The target is a thioesterase domain-containing protein from Actinomycetes. Its site is a stretch of beta strands with an adjoining acidic loop, and the binder is a nanobody of 118 residues. Nothing here is measured in a binding experiment: structures and outcomes alike are computed.

Target sequence: MFAADEASRALGIELLATGPGQATARMRITEQMVNGHGIAHGGYVFLLADTTFACACNSHGPVTVAAGAEINFIGPGRLGDVLVAQAQERTSYGRNGIYDVTVRREDGEVLAEFRGRSRTIGR

Starting nanobody: QVQLVESGGGLVRPGGSLRLSCAASGSDIKIAGTGWYRQAPGKQRELVARIWDGGITYYADSVKGRFTISRDNAKNAVYLQMNSLKPEDTAVYYCNAQAVIASEGEYWGQGTQVTVSS

Predicted structure:
């Protein structure tokens, strides 16, 4: 799944670890991602979180897609920052799952909190 | 709740080495990363090094090349190997752990004193 994701590859999103209902990924903020003040557009932070969420929910095996997501931006990401996103399954019920992803700068500061809702569509 | 206990501090001459240990206990909370902070008298606490689940490390510029952070999962412990110590490294060193889910909080040890002097 991750290896065929051209959007994630183009942004330099790197999957570092995965386990049942879990994933860790990282991304460096580059010049293409920032506004005129050197602050990353939230869409890139969202994509890192969303990619990490996708890896976590698909870690169980069956093909699983996003059914909804929300993000709260807590702090700015700046040019040159390395962001670490960590996803964890909160609950599952039938074909559905709830996952939380925290996006942090590599020094530990929280930049965003993301919640994804998943739906399993395959076996 | 996560409990953190630091050890390994002490008095050392400039150029010497110390190894700090941070042992974690008492929780089923999943930990995103464990780090070492330090606070010298009259200064703000600063991050020195952090190791993330998955093995990624971070080092403050002032310690790069001299300090190495590592994790022993079997012992549920994180270590800071401090080489080529300088008087400027004198501080209380604190272990810090952050939960994967930020609302579950972060945790601090009591601190261990490191003194580098002639």
């Amino acid at each position: 799944m991750f290896a065929a994701d051209e959007a994630s590859r183009a942004l330099g999103i790197e999957l570092l670890a995965t386990g049942p209902g879990q994933a860790t990924a990282r991304m460096r903020i580059t010049e293409q991602m920032v506004n005129g003040h050197g602050i990353a557009h939230g869409g890139y932070v969202f994509l890192l979180a969303d990619t990490t969420f996708a890896c976590a929910c698909n870690s169980h095996g069956p093909v699983t897609v996003a059914a909804g997501a929300e993000i709260n931006f807590i702090g700015p990401g700046r040019l040159g920052d390395v962001l670490v996103a960590q996803a964890q399954e909160r609950t599952s019920y039938g074909r559905n799952g709830i996952y939380d992803v925290t996006v942090r700068r590599e020094d530990g500061e929280v930049l965003a909190e993301f919640r994804g809702r998943s739906r399993t569509i395959g076996r | 709740q996560v409990q953190l206990v630091e050890s390994g501090g002490g008095l050392v001459r400039p150029g010497g080495s110390l190894r700090l240990s941070c042992a974690a206990s008492g929780s089923d909370i999943k930990i995103a990363g464990t780090g070492w902070y330090r606070q010298a008298p009259g200064k703000q606490r600063e991050l020195v090094a952090r190791i993330w689940d998955g093995g990624i490390t971070y080092y403050a510029d002032s310690v790069k090349g001299r300090f190495t952070i590592s994790r022993d999962n079997a012992k549920n412990a994180v270590y800071l190997q401090m080489n080529s110590l300088k008087p400027e490294d004198t501080a209380v060193y604190y272990c810090n752990a952050q939960a994967v889910i930020a609302s579950e909080g972060e945790y601090w040890g009591q601190g261990t004193q490191v003194t580098v002097s002639s």

Residues are numbered sequentially along each chain, not by an antibody scheme. Each variant is made from the running best, initially the starting nanobody, and compared with it.

If the Y58R variant were made, would it lose grip on the target?

Yes, its grip is predicted to loosen. Tyr58, in the binder's CDR2, rests against Glu106 and Asp107 of the target's loop. Arginine looks like a natural partner for those acids, yet the variant has no reliable placement, suggesting that the ring's packing matters more than an opposite charge.

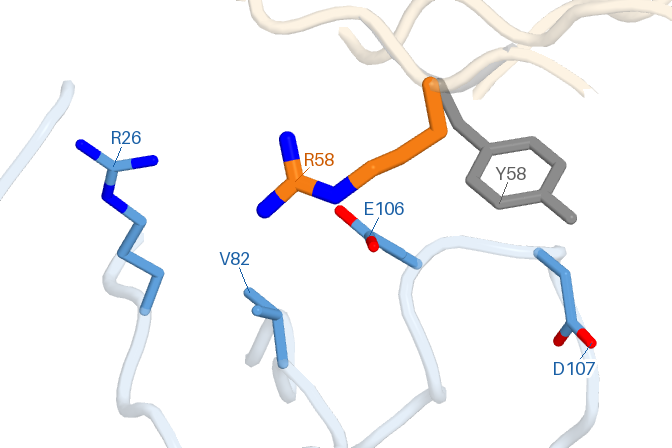
Y58R laid onto the earlier pose, with the old side chain gray, the new one orange and target residues, including Glu106 and Asp107, blue. Throughout, dashed lines are the polar contacts of just the one model drawn; the text follows the consensus of the predictions, so the two can differ.

True or false: does I101L leave binding much as it is?

True, as modelled. Ile101 in CDR3 lies against the target's Gln88 and Arg90. Leucine, the same size but differently branched, keeps both contacts and also reaches the target's Asp100, with no evident benefit. Isoleucine stays.

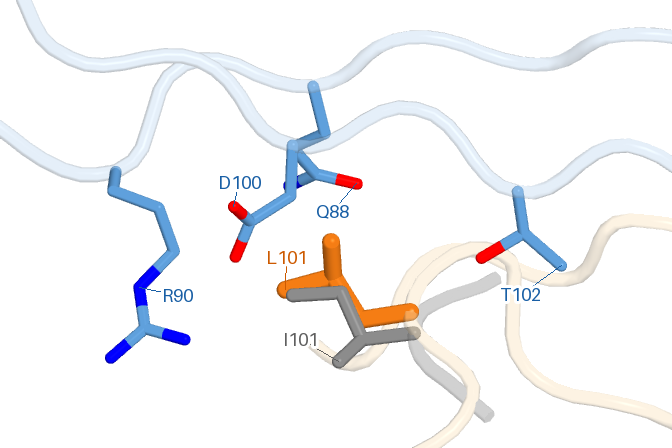
I101L beside target Gln88, Arg90, Asp100 and Thr102.

How does the E104G variant bind compared with the running best?

It is expected to bind about as well. The binder's Glu104, in CDR3, forms a salt bridge with the target's Arg90, whereas glycine makes no lasting contact. The bridge seems dispensable here, but removing it gains nothing, so the starting design stands.

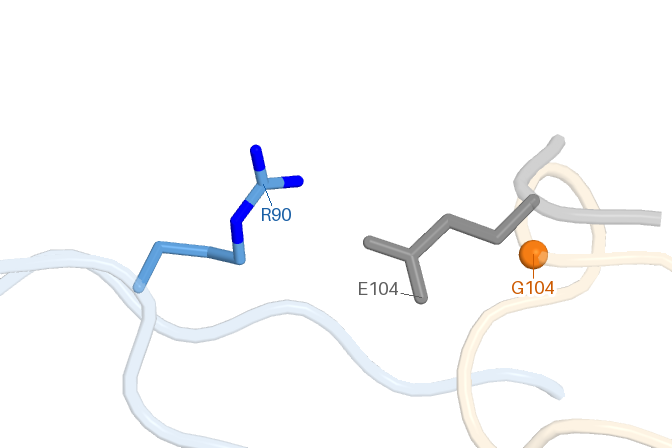
E104G beside target Arg90.

If Q98K were made, would you call the result a stronger or weaker binder?

Weaker, by prediction. Gln98 in CDR3 sits against the target's Gly108 and hydrogen-bonds to its backbone. With lysine, no dependable bound arrangement emerges. A longer, charged side chain may fit poorly where a neutral amide meets the loop.

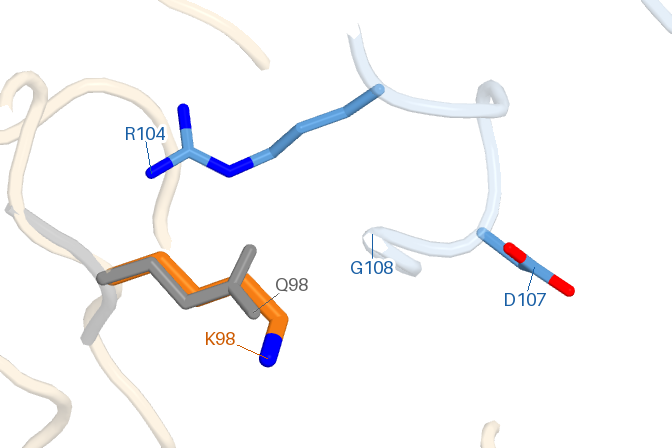
Q98K beside target Arg104, Asp107 and Gly108.

What does W52F do to the binder's affinity for the target?

It raises the predicted affinity, and this variant becomes the running best. Trp52 in CDR2 touches the target's Val84, Gln86, Arg104, Glu106 and Gly108, and hydrogen-bonds to the Glu106 backbone. Phenylalanine gives up that bond but stays against Val84 and Glu106, while the binder's Ile56 now reaches Val84 too. The smaller ring may let CDR2 settle more snugly around this hydrophobic spot.

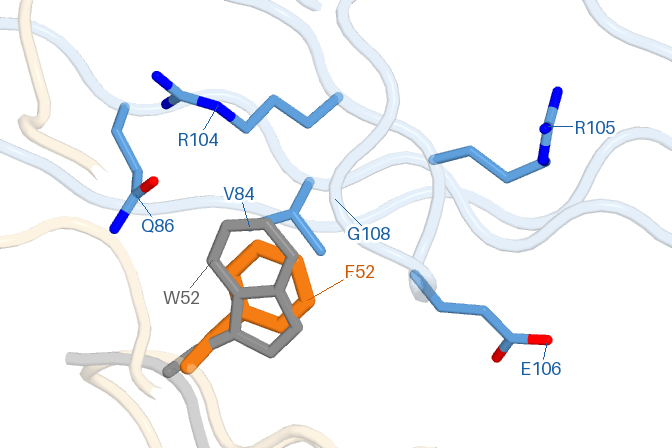
W52F among target Val84, Gln86, Arg104 and Glu106.

What's the effect of A102P on binding?

Positive, as computed, so the mutation is carried forward with W52F. Ala102 in CDR3 only grazes the target, whereas proline presses against the target's Thr102, Val110 and Glu113. The binder's Gln98 also gains a hydrogen bond to the target's Arg104. The proline ring probably fills spare room and may stiffen CDR3 in a suitable shape.

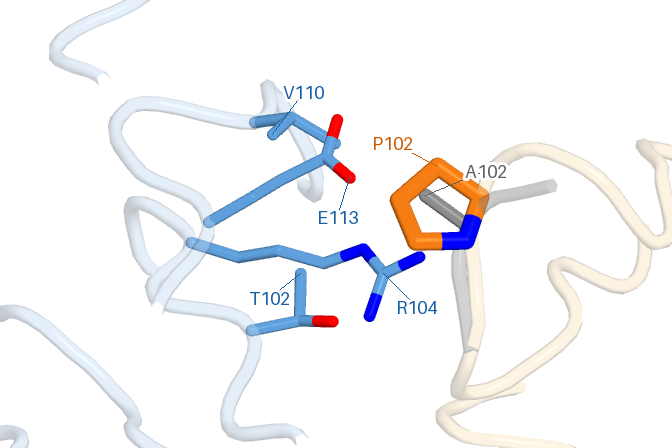
A102P beside target Thr102, Arg104, Val110 and Glu113.

Would the V100L variant lose grip on the target?

Yes, its modelled grip loosens. The backbone of Val100 in CDR3 hydrogen-bonds to the target's Thr102 and Arg104. Leucine adds packing against the target's Gln86 and Gln88 but keeps only the Arg104 bond. The links from binder Gln98 to target Arg104 and from binder Glu104 to target Arg90 also disappear, as though the larger side chain shifts CDR3.

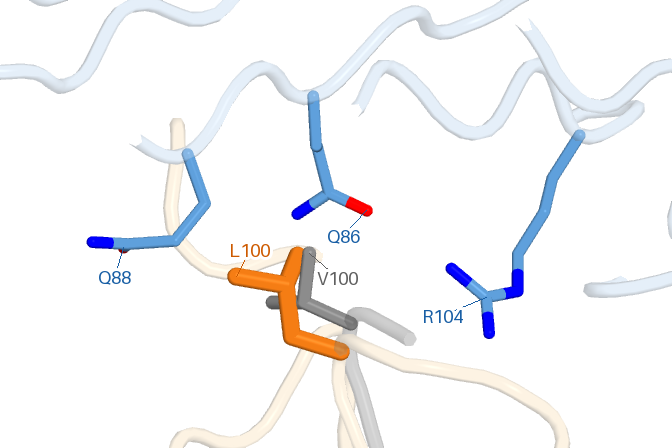
V100L beside target Gln86, Gln88 and Arg104.

Is it true or false that G54H changes binding very little?

True, according to the prediction, and the running best keeps its glycine. Gly54 in CDR2 merely brushes the target's Leu16 and Ala17. Histidine lies against the target's Ala17 and Thr24 and hydrogen-bonds to the latter, but binder Gln98 loses its bond to target Arg104. The gain and loss may cancel.

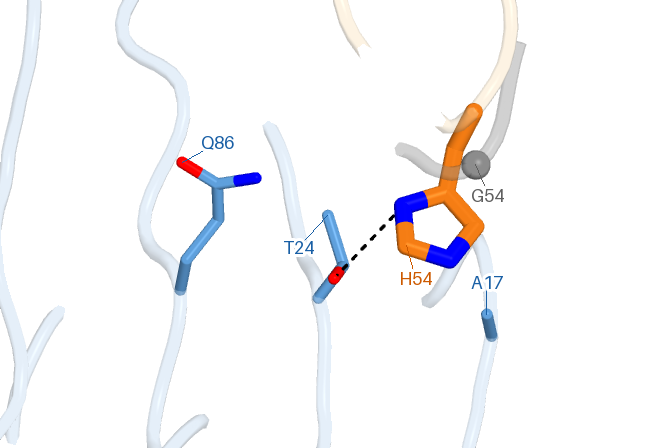
G54H beside target Ala17, Thr24 and Gln86.

How would you describe the binding of Y58K next to the running best?

It is predicted to be far weaker. The binder's Tyr58 ring is again taken away from the target's Glu106 and Asp107, and the complex cannot be placed with confidence. As with arginine, a flexible positive side chain seems a poor substitute for a flat aromatic surface.

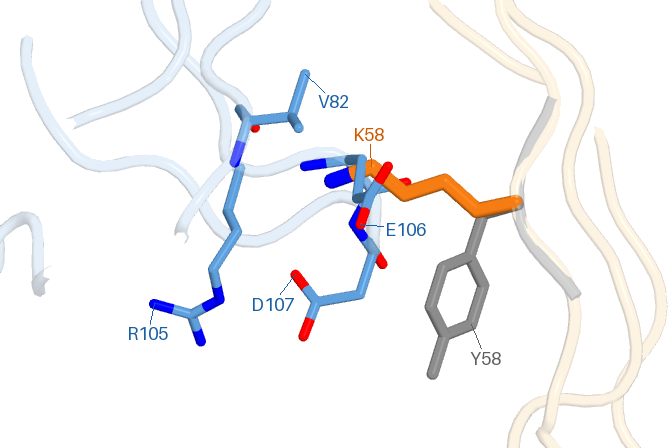
Y58K laid onto the earlier pose, near target Glu106 and Asp107.

Would G54D make a stronger or weaker binder?

A much weaker one, as modelled. Aspartate puts a charge where the binder's Gly54 skims the target's nonpolar Leu16 and Ala17, and no trustworthy pose results. Since the larger histidine is tolerated, the likely problem is the cost of burying a negative charge, more than size.

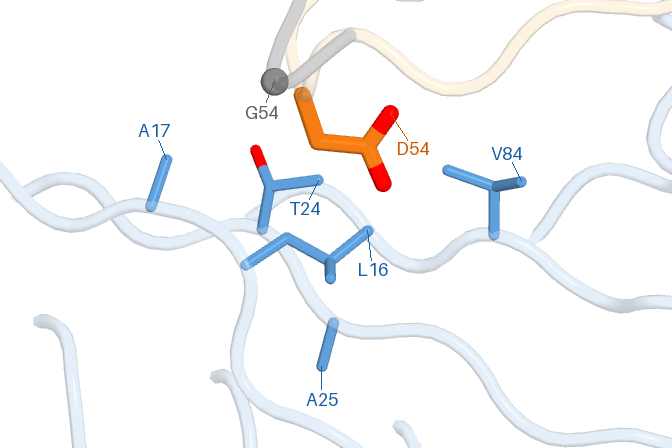
G54D laid onto the earlier pose, near target Leu16, Ala17 and Thr24.

What does F52R do to affinity?

It lowers the predicted affinity sharply. In the running best, the binder's Phe52 nestles among the target's Val84, Arg104 and Glu106. The arginine variant finds no convincing position, plausibly because it trades a nonpolar ring for a positive charge beside a valine and another arginine.

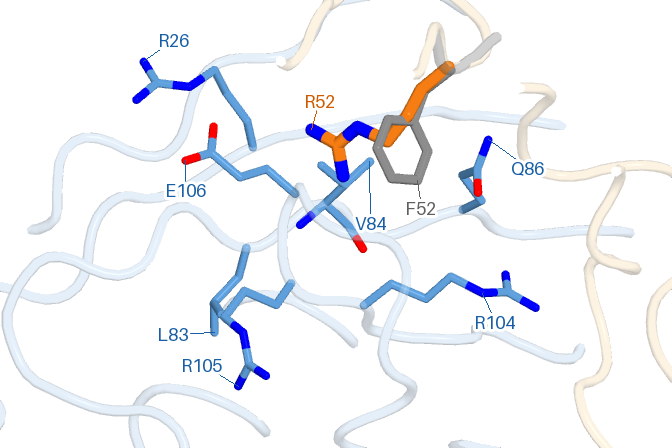
F52R laid onto the earlier pose, near target Val84, Arg104 and Glu106.

What's the effect of F52L on binding?

Negative, and strongly so in the prediction. Leucine keeps binder position 52 hydrophobic, yet the packing against the target's Val84, Arg104 and Glu106 gives way to an uncertain pose. This spot appears to need the flat shape that tryptophan and phenylalanine share.

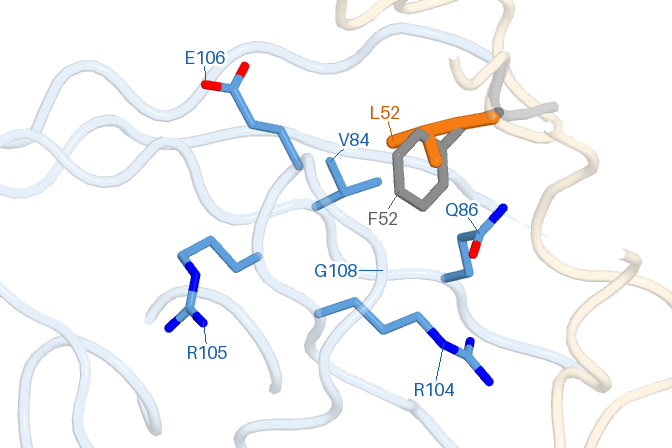
F52L laid onto the earlier pose, near target Val84, Arg104 and Glu106.

If I101L were made now, with W52F and A102P in place, would the binder lose grip?

Yes, its computed grip loosens greatly. Both isoleucine and leucine touch the target's Arg90, so the visible losses lie elsewhere. Binder Arg50 loses its hydrogen bond to the backbone of target Asp107, binder Gln98 its bond to target Arg104, and binder Glu104 its salt bridge to Arg90. The same mutation is neutral in the starting design; perhaps the neighbouring Pro102 leaves CDR3 less able to adjust.

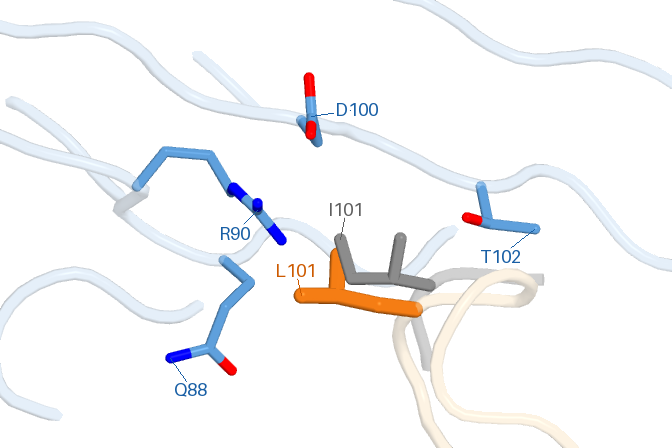
I101L with target Gln88, Arg90, Asp100 and Thr102.

True or false: does G33S+G54H+V100L leave binding nearly unchanged?

False; predicted binding improves, and all three mutations are kept. In CDR1, Ser33 makes no steady contact with the target, like the glycine before it. His54 turns a glancing touch on the target's Ala17 into packing, and Leu100 exchanges valine's backbone hydrogen bonds for contact with the target's Gln86 and Gln88. Binder Lys30 gains a hydrogen bond to Gln88, while binder Gln98 and Glu104 lose their links to target Arg104 and Arg90, respectively.

Alone, G54H is neutral and V100L is unfavorable, and G33S is never tested separately. The gain therefore belongs to the combination, and the contacts do not fully explain it.

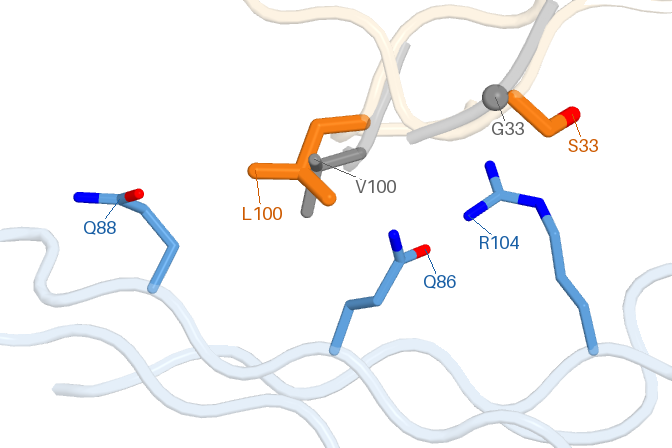
V100L and G33S, with target Gln86, Gln88 and Arg104.

How does I56V+Y58E+I101L bind compared with the running best?

It is expected to bind far more weakly, and it is set aside. Valine shortens the CDR2 side chain that meets the target's Leu16 and Val84. Glutamate replaces the binder's Tyr58 ring with a negative charge beside the target's acidic Glu106 and Asp107, and leucine reshapes the CDR3 residue touching the target's Arg90. Any of these could hurt, but with simultaneous changes and no reliable pose, none can be singled out.

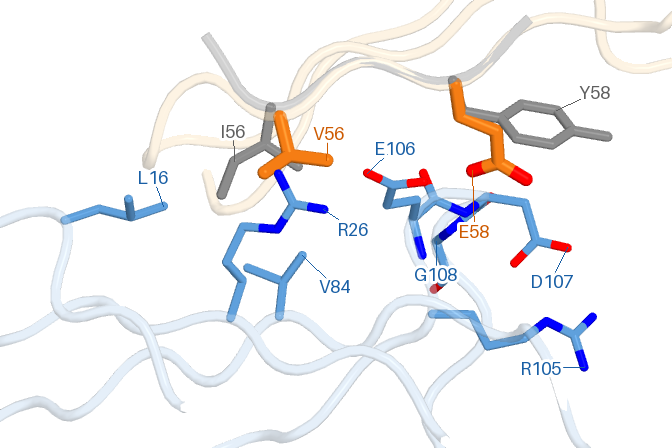
I56V and Y58E laid onto the earlier pose, near target Leu16, Val84, Glu106 and Asp107.

The best design overall carries G33S+W52F+G54H+V100L+A102P. It is predicted to bind far better than the start, with moderate confidence in its modelled interface.

Final nanobody: QVQLVESGGGLVRPGGSLRLSCAASGSDIKIASTGWYRQAPGKQRELVARIFDHGITYYADSVKGRFTISRDNAKNAVYLQMNSLKPEDTAVYYCNAQALIPSEGEYWGQGTQVTVSS

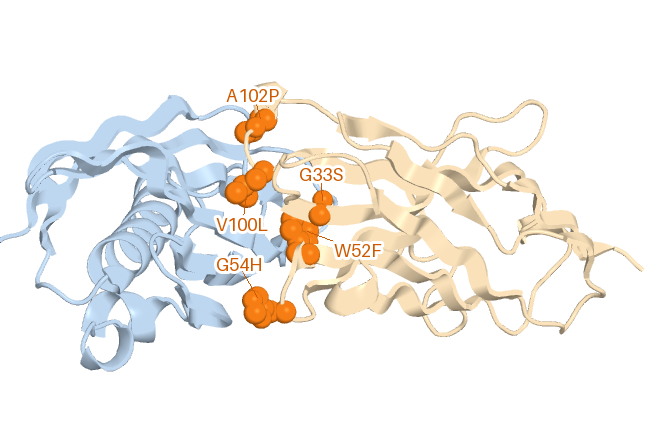
The whole final complex, with the target pale blue, the binder pale orange and the side chains that differ from the start as orange spheres.

What, then, does this target want from a binder?

The predictions favor aromatic rings in CDR2: phenylalanine at binder position 52 against the target's Val84, Arg104 and Glu106, and tyrosine at 58 against the acidic loop. Nearby, the binder's Ile56 covers the target's Leu16 and Val84. Polar anchors come from binder Arg50 and Gln98, which bond to the loop's backbone, and from the backbones of binder Ala32 and Ala99, which bond to target Gln86 and Arg104. In CDR3, the predictions favor proline at 102 with isoleucine retained at 101, while Leu100 is favored only in company with Ser33 and His54.

They disfavor arginine or leucine at binder position 52, aspartate at 54, lysine at 98 and positive residues at 58. Around the acidic loop, close fit and backbone hydrogen bonds appear to count for more than added opposite charge.